# Recognition of an auxin-induced SAUR protein by a helical minibinder

A glutamate stood out on one helix of the target, an auxin-induced SAUR protein from flowering plants (Mesangiospermae). The starting design, an 86-residue minibinder with three helices, surrounded it with nonpolar side chains, paired its charge with an arginine and hydrogen-bonded to its backbone. All structures and binding effects described here were computed, not measured.

Target sequence: MAILRMIKKSSATRDIPKGHFAVYVGEMQKKRFMIPISFLSEPLFQDLLSQAEEEFGFDHPMGGVTIPCSEDLFIDVTSRLRK

Starting binder: QKLKKKYLRLINFMANLADVVFEGIINADDEEIDEYVEFFLKASLRIVEKRFKEEDDEEAEELKKAAKSEPYLMYEKLKERLKELQ

Folding the sequences together gives this model.
Amino acid sequence: MAILRMIKKSSATRDIPKGHFAVYVGEMQKKRFMIPISFLSEPLFQDLLSQAEEEFGFDHPMGGVTIPCSEDLFIDVTSRLRK
Amino acid sequence: QKLKKKYLRLINFMANLADVVFEGIINADDEEIDEYVEFFLKASLRIVEKRFKEEDDEEAEELKKAAKSEPYLMYEKLKERLKELQ
Repeated sequence: MAILRMIKKSSATRDIPKGHFAVYVGEMQKKRFMIPISFLSEPLFQDLLSQAEEEFGFDHPMGGVTIPCSEDLFIDVTSRLRK
Repeated sequence: QKLKKKYLRLINFMANLADVVFEGIINADDEEIDEYVEFFLKASLRIVEKRFKEEDDEEAEELKKAAKSEPYLMYEKLKERLKELQ
């Protein structure tokens, strides 16, 4: 119930496809990727998120989630999750 | 002191993840929303488990339980823990 109310508050962003969310990826320059929410259930992606939490916490000025891996690695990992 | 920073970072990360994820739900129907919430809860549980892996306590189990049922409740429990560590 509380999560549904949070959803109503976050209606401001319009460039994100339904069922997707944005992450920032990169060791130097950060690039924005749109990925399916279903990736949250994948252990490999969960490990990336845990690493991001461990290394950065939340000092991201855009209020996003940053994953500290190379773009090439991220693309490789996510292509495997798409089946 | 370091434990306080650990909890604060975790709370902030999970709140921002929730915000980012729920923007993608805006036009989903009720069944899709329930499914997306389940995915979010699984990721939240994994992050909590890894952060408290070496913690030997019932508090880690309570956080995992809260993450399964209500991520907002887990957030509130993390804030309470932070106050206790002050």

That glutamate was target E53. Each trial applied one or more swaps to the incumbent, the best binder found up to that point.

## Trial 1: F40E/I47M

With F40E/I47M, predicted association deteriorated sharply, and the starting design remained the incumbent. Binder I47 had rested against target L49, S50 and E53, while binder F40 grazed target L40. The variant had no reliable pose. A charge at a probably buried position may have disturbed the binder's core, but neither swap was isolated.

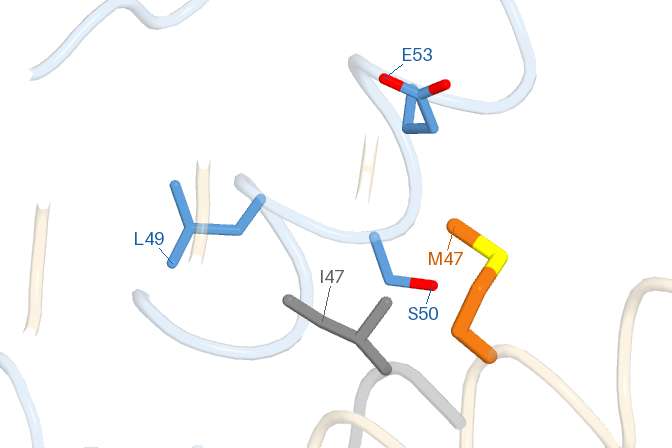
I47M beside target L49, S50 and E53, with the old side chain gray, the new one orange and target residues blue. In every panel, a dashed line is a polar contact in that particular model; the discussion ignores those that don't recur across predictions.

## Trial 2: N16L/V20P/R46Y/S69T

For the N16L/V20P/R46Y/S69T variant, computed affinity declined steeply, and the swaps were dropped. Binder N16 had touched target G63, and binder R46 had formed a salt bridge with target D47. No dependable complex emerged. Proline within the first helix was a plausible cause, since it cannot donate a helical hydrogen bond.

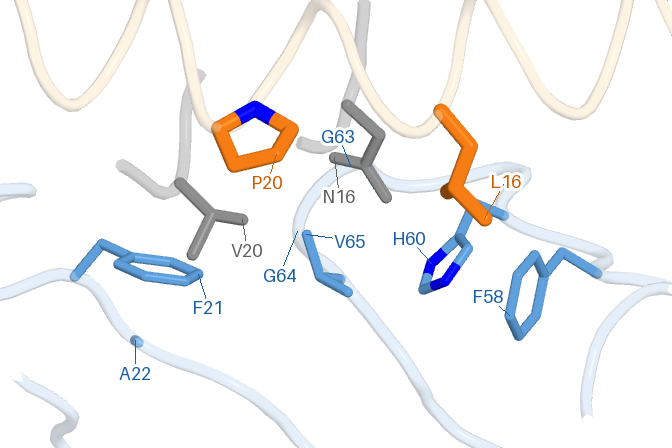
N16L and V20P near target F21, G63, G64 and V65.

## Trial 3: D19S/F22Y

D19S/F22Y strongly disfavored modelled binding and was rejected. Binder F22 had lain against target M6 and I7, whereas binder D19 had no lasting partner. A tyrosine hydroxyl might suit that nonpolar patch poorly, but the variant's placement was too uncertain to tell.

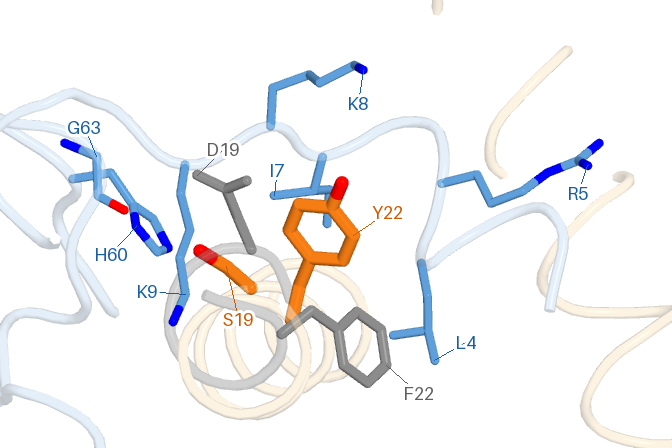
D19S and F22Y with target L4, R5, I7 and K8.

## Trial 4: L17F/E32Q/F40V/A43G

Variant L17F/E32Q/F40V/A43G had far lower predicted affinity than the incumbent and was discarded. Binder L17 and A43 had met target V65 and L40, respectively, and binder E32 had paired with target K18. The variant found no convincing orientation. Crowding, charge loss, a core cavity or a helix loosened by glycine could each have contributed.

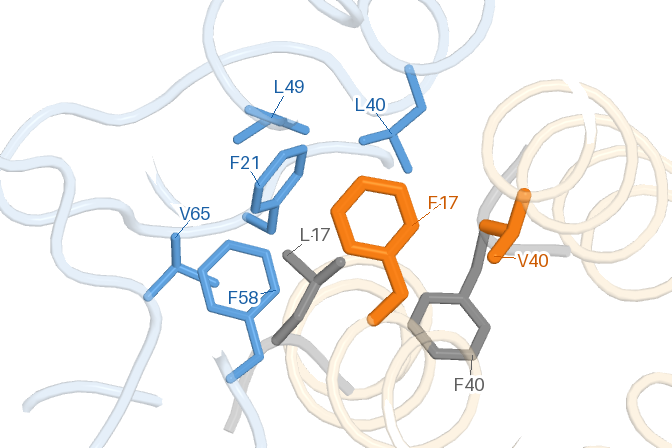
L17F and F40V among target F21, L40, L49 and V65.

## Trial 5: K4M/S69R

K4M/S69R was expected to bind more tightly, and it became the incumbent. Neither position contacted the target steadily before or after. Elsewhere, binder L17, E23 and M74 gained contact with target L40, I16 and I3, respectively, while binder V21 left target L40. The benefit was presumably indirect, as local contacts did not explain it.

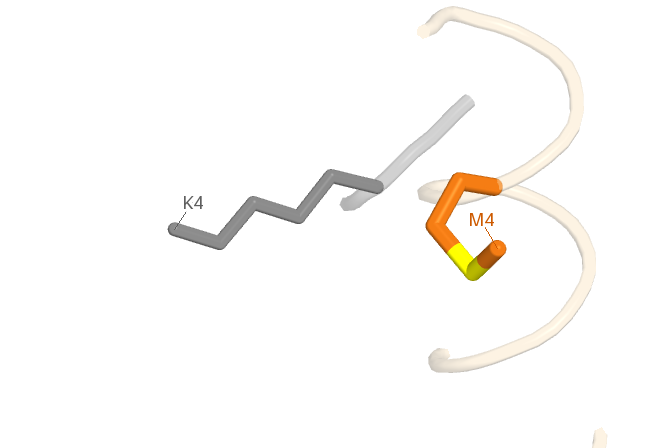
K4M, with no target residue close enough to be drawn.

## Trial 6: F22L

With F22L, modelled association seemed to hold, and the incumbent stayed. Leucine lay against target I7 as phenylalanine had, suggesting that this contact did not require an aromatic ring.

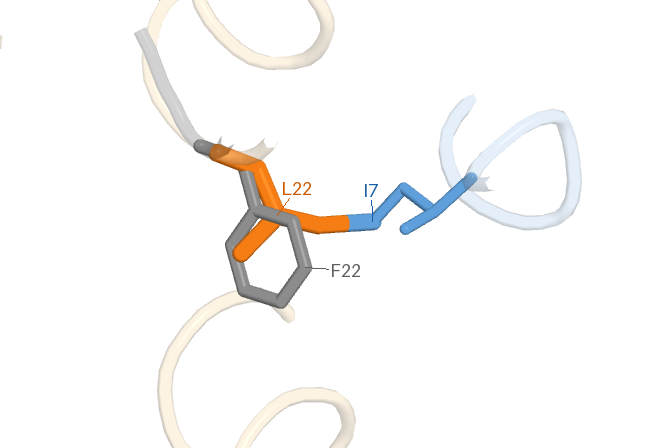
F22L beside target I7.

## Trial 7: R46Y

For the R46Y variant, predicted affinity improved, and the swap was carried forward. On the binder's second helix, arginine had hydrogen-bonded to target Q46 and formed a salt bridge with target D47. Tyrosine packed against both and hydrogen-bonded to D47. A rigid ring with a polar tip apparently suited this surface better than a flexible cation. The loss in trial 2 therefore probably arose from the accompanying swaps.

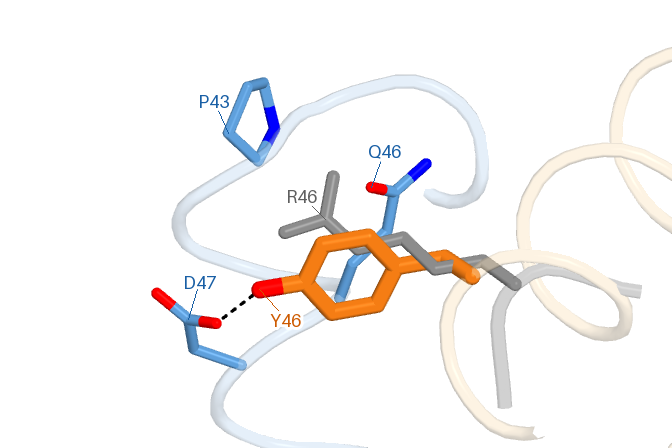
R46Y near target P43, Q46 and D47.

## Trial 8: F39H

F39H had a roughly neutral influence on computed binding and was not adopted. On the second helix, phenylalanine had covered target I37, S38, L40 and S41. Histidine kept the packing against I37, S38 and L40 and hydrogen-bonded to S41, perhaps an even trade of nonpolar burial for polar pairing.

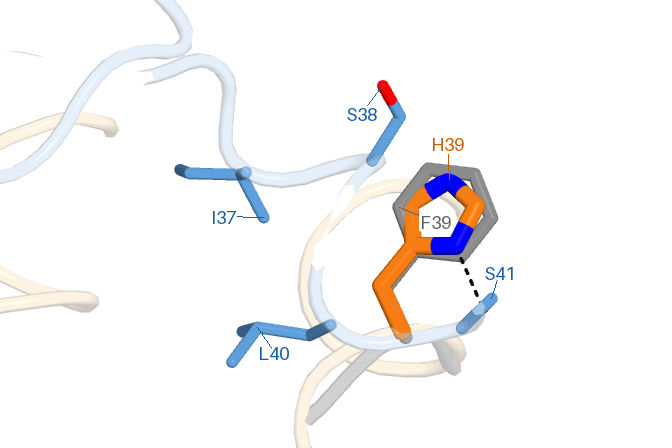
F39H against target I37, S38, L40 and S41.

## Trial 9: R9V/N16L/F39H/R81K

Predicted affinity was far lower for R9V/N16L/F39H/R81K, so the incumbent stood. Binder R9 had engaged both the backbone and the carboxylate of target E53, which a valine side chain cannot do. The variant could not be placed reliably. F39H had been tolerated alone, leaving R9V a reasonable suspect, although N16L had also appeared in trial 2 and R81K altered a residue touching target L4.

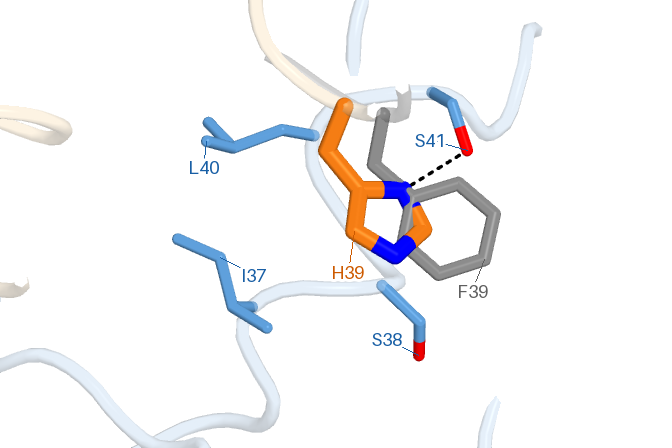
F39H with target I37, S38, L40 and S41.

## Trial 10: A18S

A18S was expected to bind more weakly than the incumbent and was set aside. Alanine on the first helix had touched target I3, whereas serine kept no steady contact. The hydroxyl probably fitted poorly in these nonpolar surroundings.

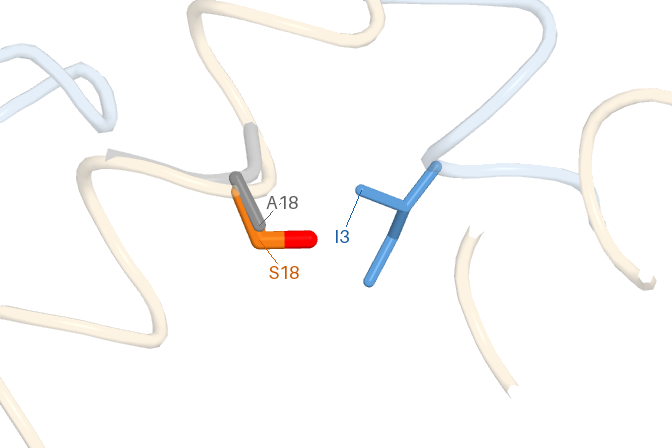
A18S beside target I3.

## Trial 11: F13L/I26T

With F13L/I26T, predicted association deteriorated greatly, and neither swap was kept. Binder F13 had spread across target L49, A52, E53, G57 and V65, but leucine reached only target E53 and F58. Binder loop position 26 had no stable partner in either form. Loss of the ring's broad coverage was thus the likelier explanation, though it was not tested alone.

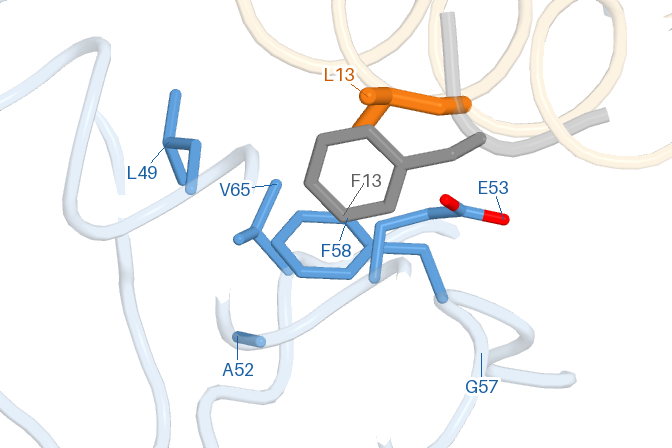
F13L among target L49, A52, E53, G57, F58 and V65.

## Trial 12: N16T/V20A/F39H/Y75K

For N16T/V20A/F39H/Y75K, computed affinity improved, making it the new incumbent. Binder T16 settled against target G64 and V65, which asparagine had only brushed. Binder A20 retained contact with target F21, binder H39 again hydrogen-bonded to target S41, and binder position 75 remained without a steady partner. Since F39H alone had been neutral, a better fit of compact residues on the first helix was plausible, but the gain belonged to the set.

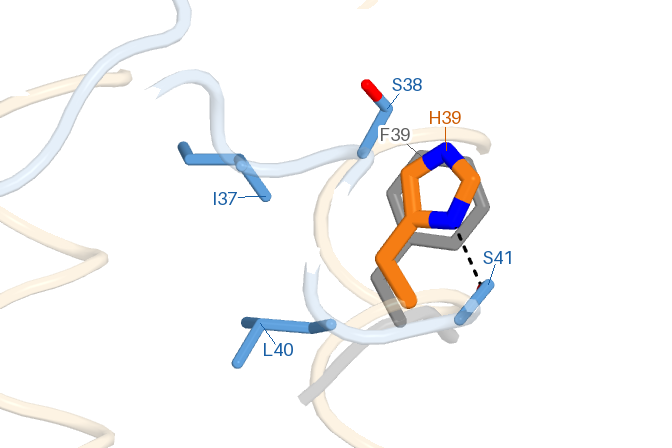
F39H alongside target I37, S38, L40 and S41.

## Trial 13: F13Y/G24Q

F13Y/G24Q strongly disfavored predicted binding and was rejected. Binder G24 had made a backbone-to-backbone hydrogen bond with target G19. Glutamine instead bonded to the backbone of target G19 and H20 and pressed against target K18, H20 and I37. Tyrosine at binder position 13 kept target E53 but exchanged target A52 and F56 for L49 and F58. Added bulk at either site may have spoiled a close fit despite the new contacts.

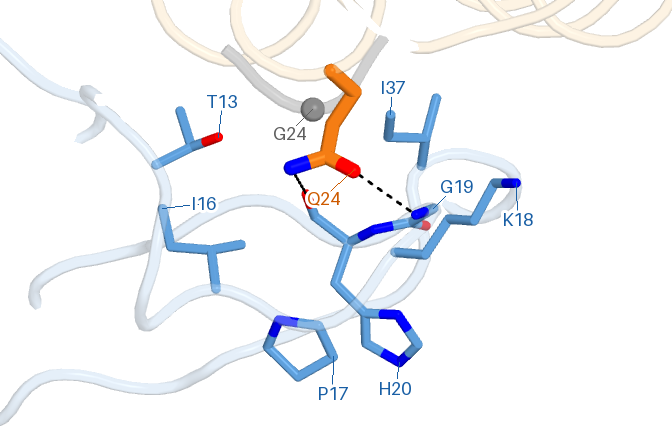
G24Q near target K18, G19, H20 and I37.

## Trial 14: R9N/T16D/Y36I/Y46I

Variant R9N/T16D/Y36I/Y46I had much lower modelled affinity, and the incumbent was retained. The binder shifted on the target. Its position 9 lost hydrogen bonding to the backbone of target E53 and E54, and its position 16 moved from target G64 and V65 to H60. The isoleucines at binder positions 36 and 46 gave up target G19 and D47, respectively. The effects of these losses could not be separated.

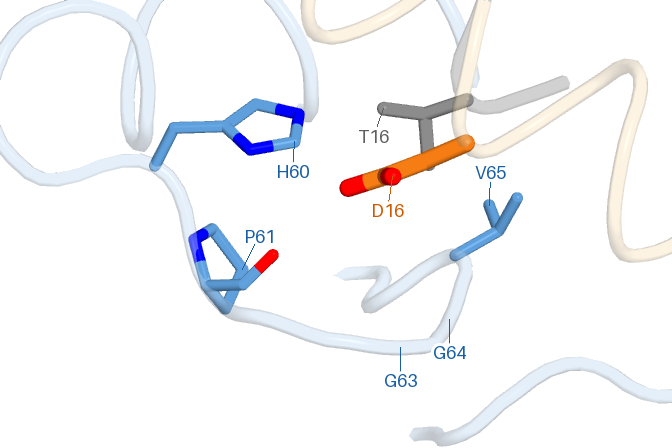
T16D near target H60, G64 and V65.

## Trial 15: F13L/L17I/E23D/F40E

F13L/L17I/E23D/F40E was expected to bind more weakly and was not carried forward. Binder L13 lost target A52 and F56, while binder I17 kept target L40 but lost F21 and V65. Binder D23 gained a hydrogen bond to target T13, and binder position 40 still only skimmed target L40. The polar gain apparently did not offset thinner nonpolar packing or a possibly buried charge.

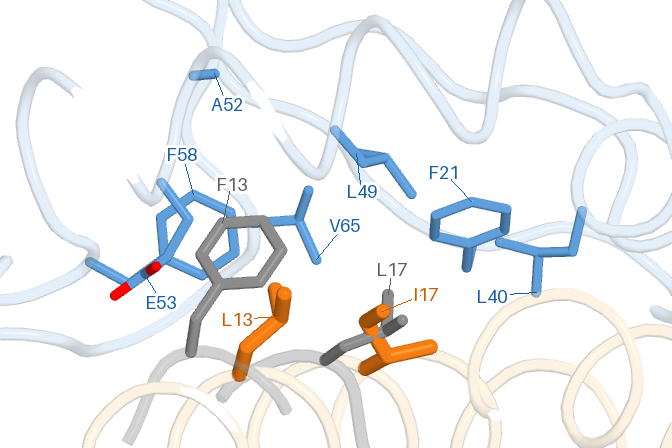
F13L and L17I among target F21, L40, A52, E53 and V65.

## Trial 16: K5R

With K5R, predicted association seemed unchanged, and the incumbent remained. Lysine near the start of the first helix had no regular partner, and arginine merely grazed target F58, probably too lightly to matter.

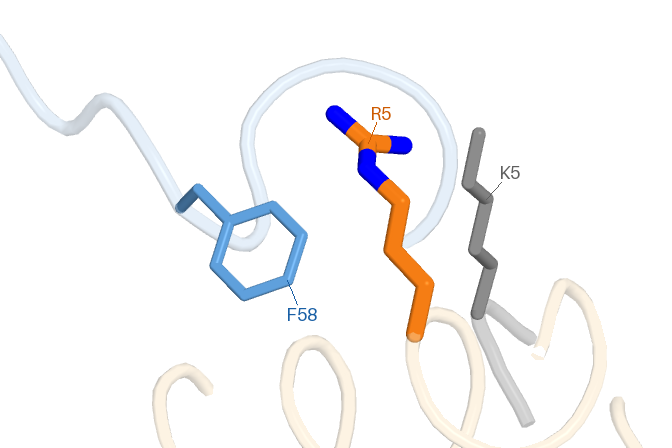
K5R near target F58.

## The resulting binder: K4M/N16T/V20A/F39H/R46Y/S69R/Y75K

The best design was that of trial 12, which also carried the swaps of trials 5 and 7. Its predicted binding was far better than that of the starting design.

Final binder: QKLMKKYLRLINFMATLADAVFEGIINADDEEIDEYVEHFLKASLYIVEKRFKEEDDEEAEELKKAAKREPYLMKEKLKERLKELQ

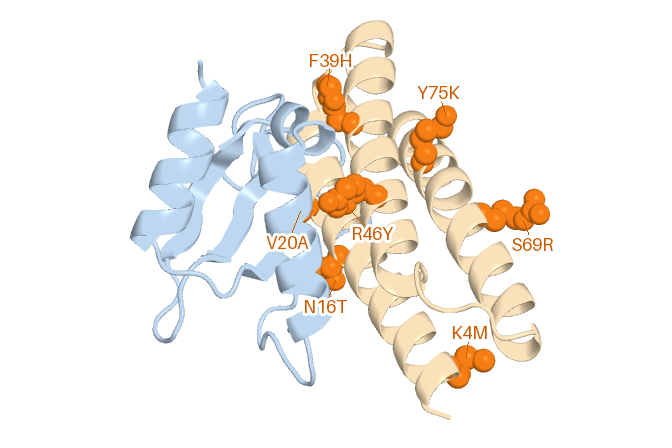
The whole final complex, with the target pale blue, the binder pale orange and side chains that differ from the start as orange spheres.

## What the target asked of a binder

The predictions favored a nonpolar center on the binder's first helix: phenylalanine at 13 against target A52, E53 and F56, and leucine at 17 against target F21, L40 and V65. Compact binder residues accompanied them, with threonine at 16, alanine at 18 and 20, and glycine at 24 for a close approach to the backbone of target G19.

Around target E53, the favored design used binder R9 to bond to the backbone, I47 to pack and R51 to pair with the charge. Binder E32 likewise complemented target K18. Rings lined the second helix, with tyrosine at 36 over target G19 and I37, histidine or phenylalanine at 39 beside target S41, and tyrosine at 46 over target Q46 and D47. Only R46Y improved predicted binding as a lone swap.

The predictions disfavored serine at binder position 18. With less certainty, because these swaps came in groups, they also argued against replacing binder R9, F13, L17 or G24, putting a charge at position 40, or introducing proline or glycine in the middle of a helix.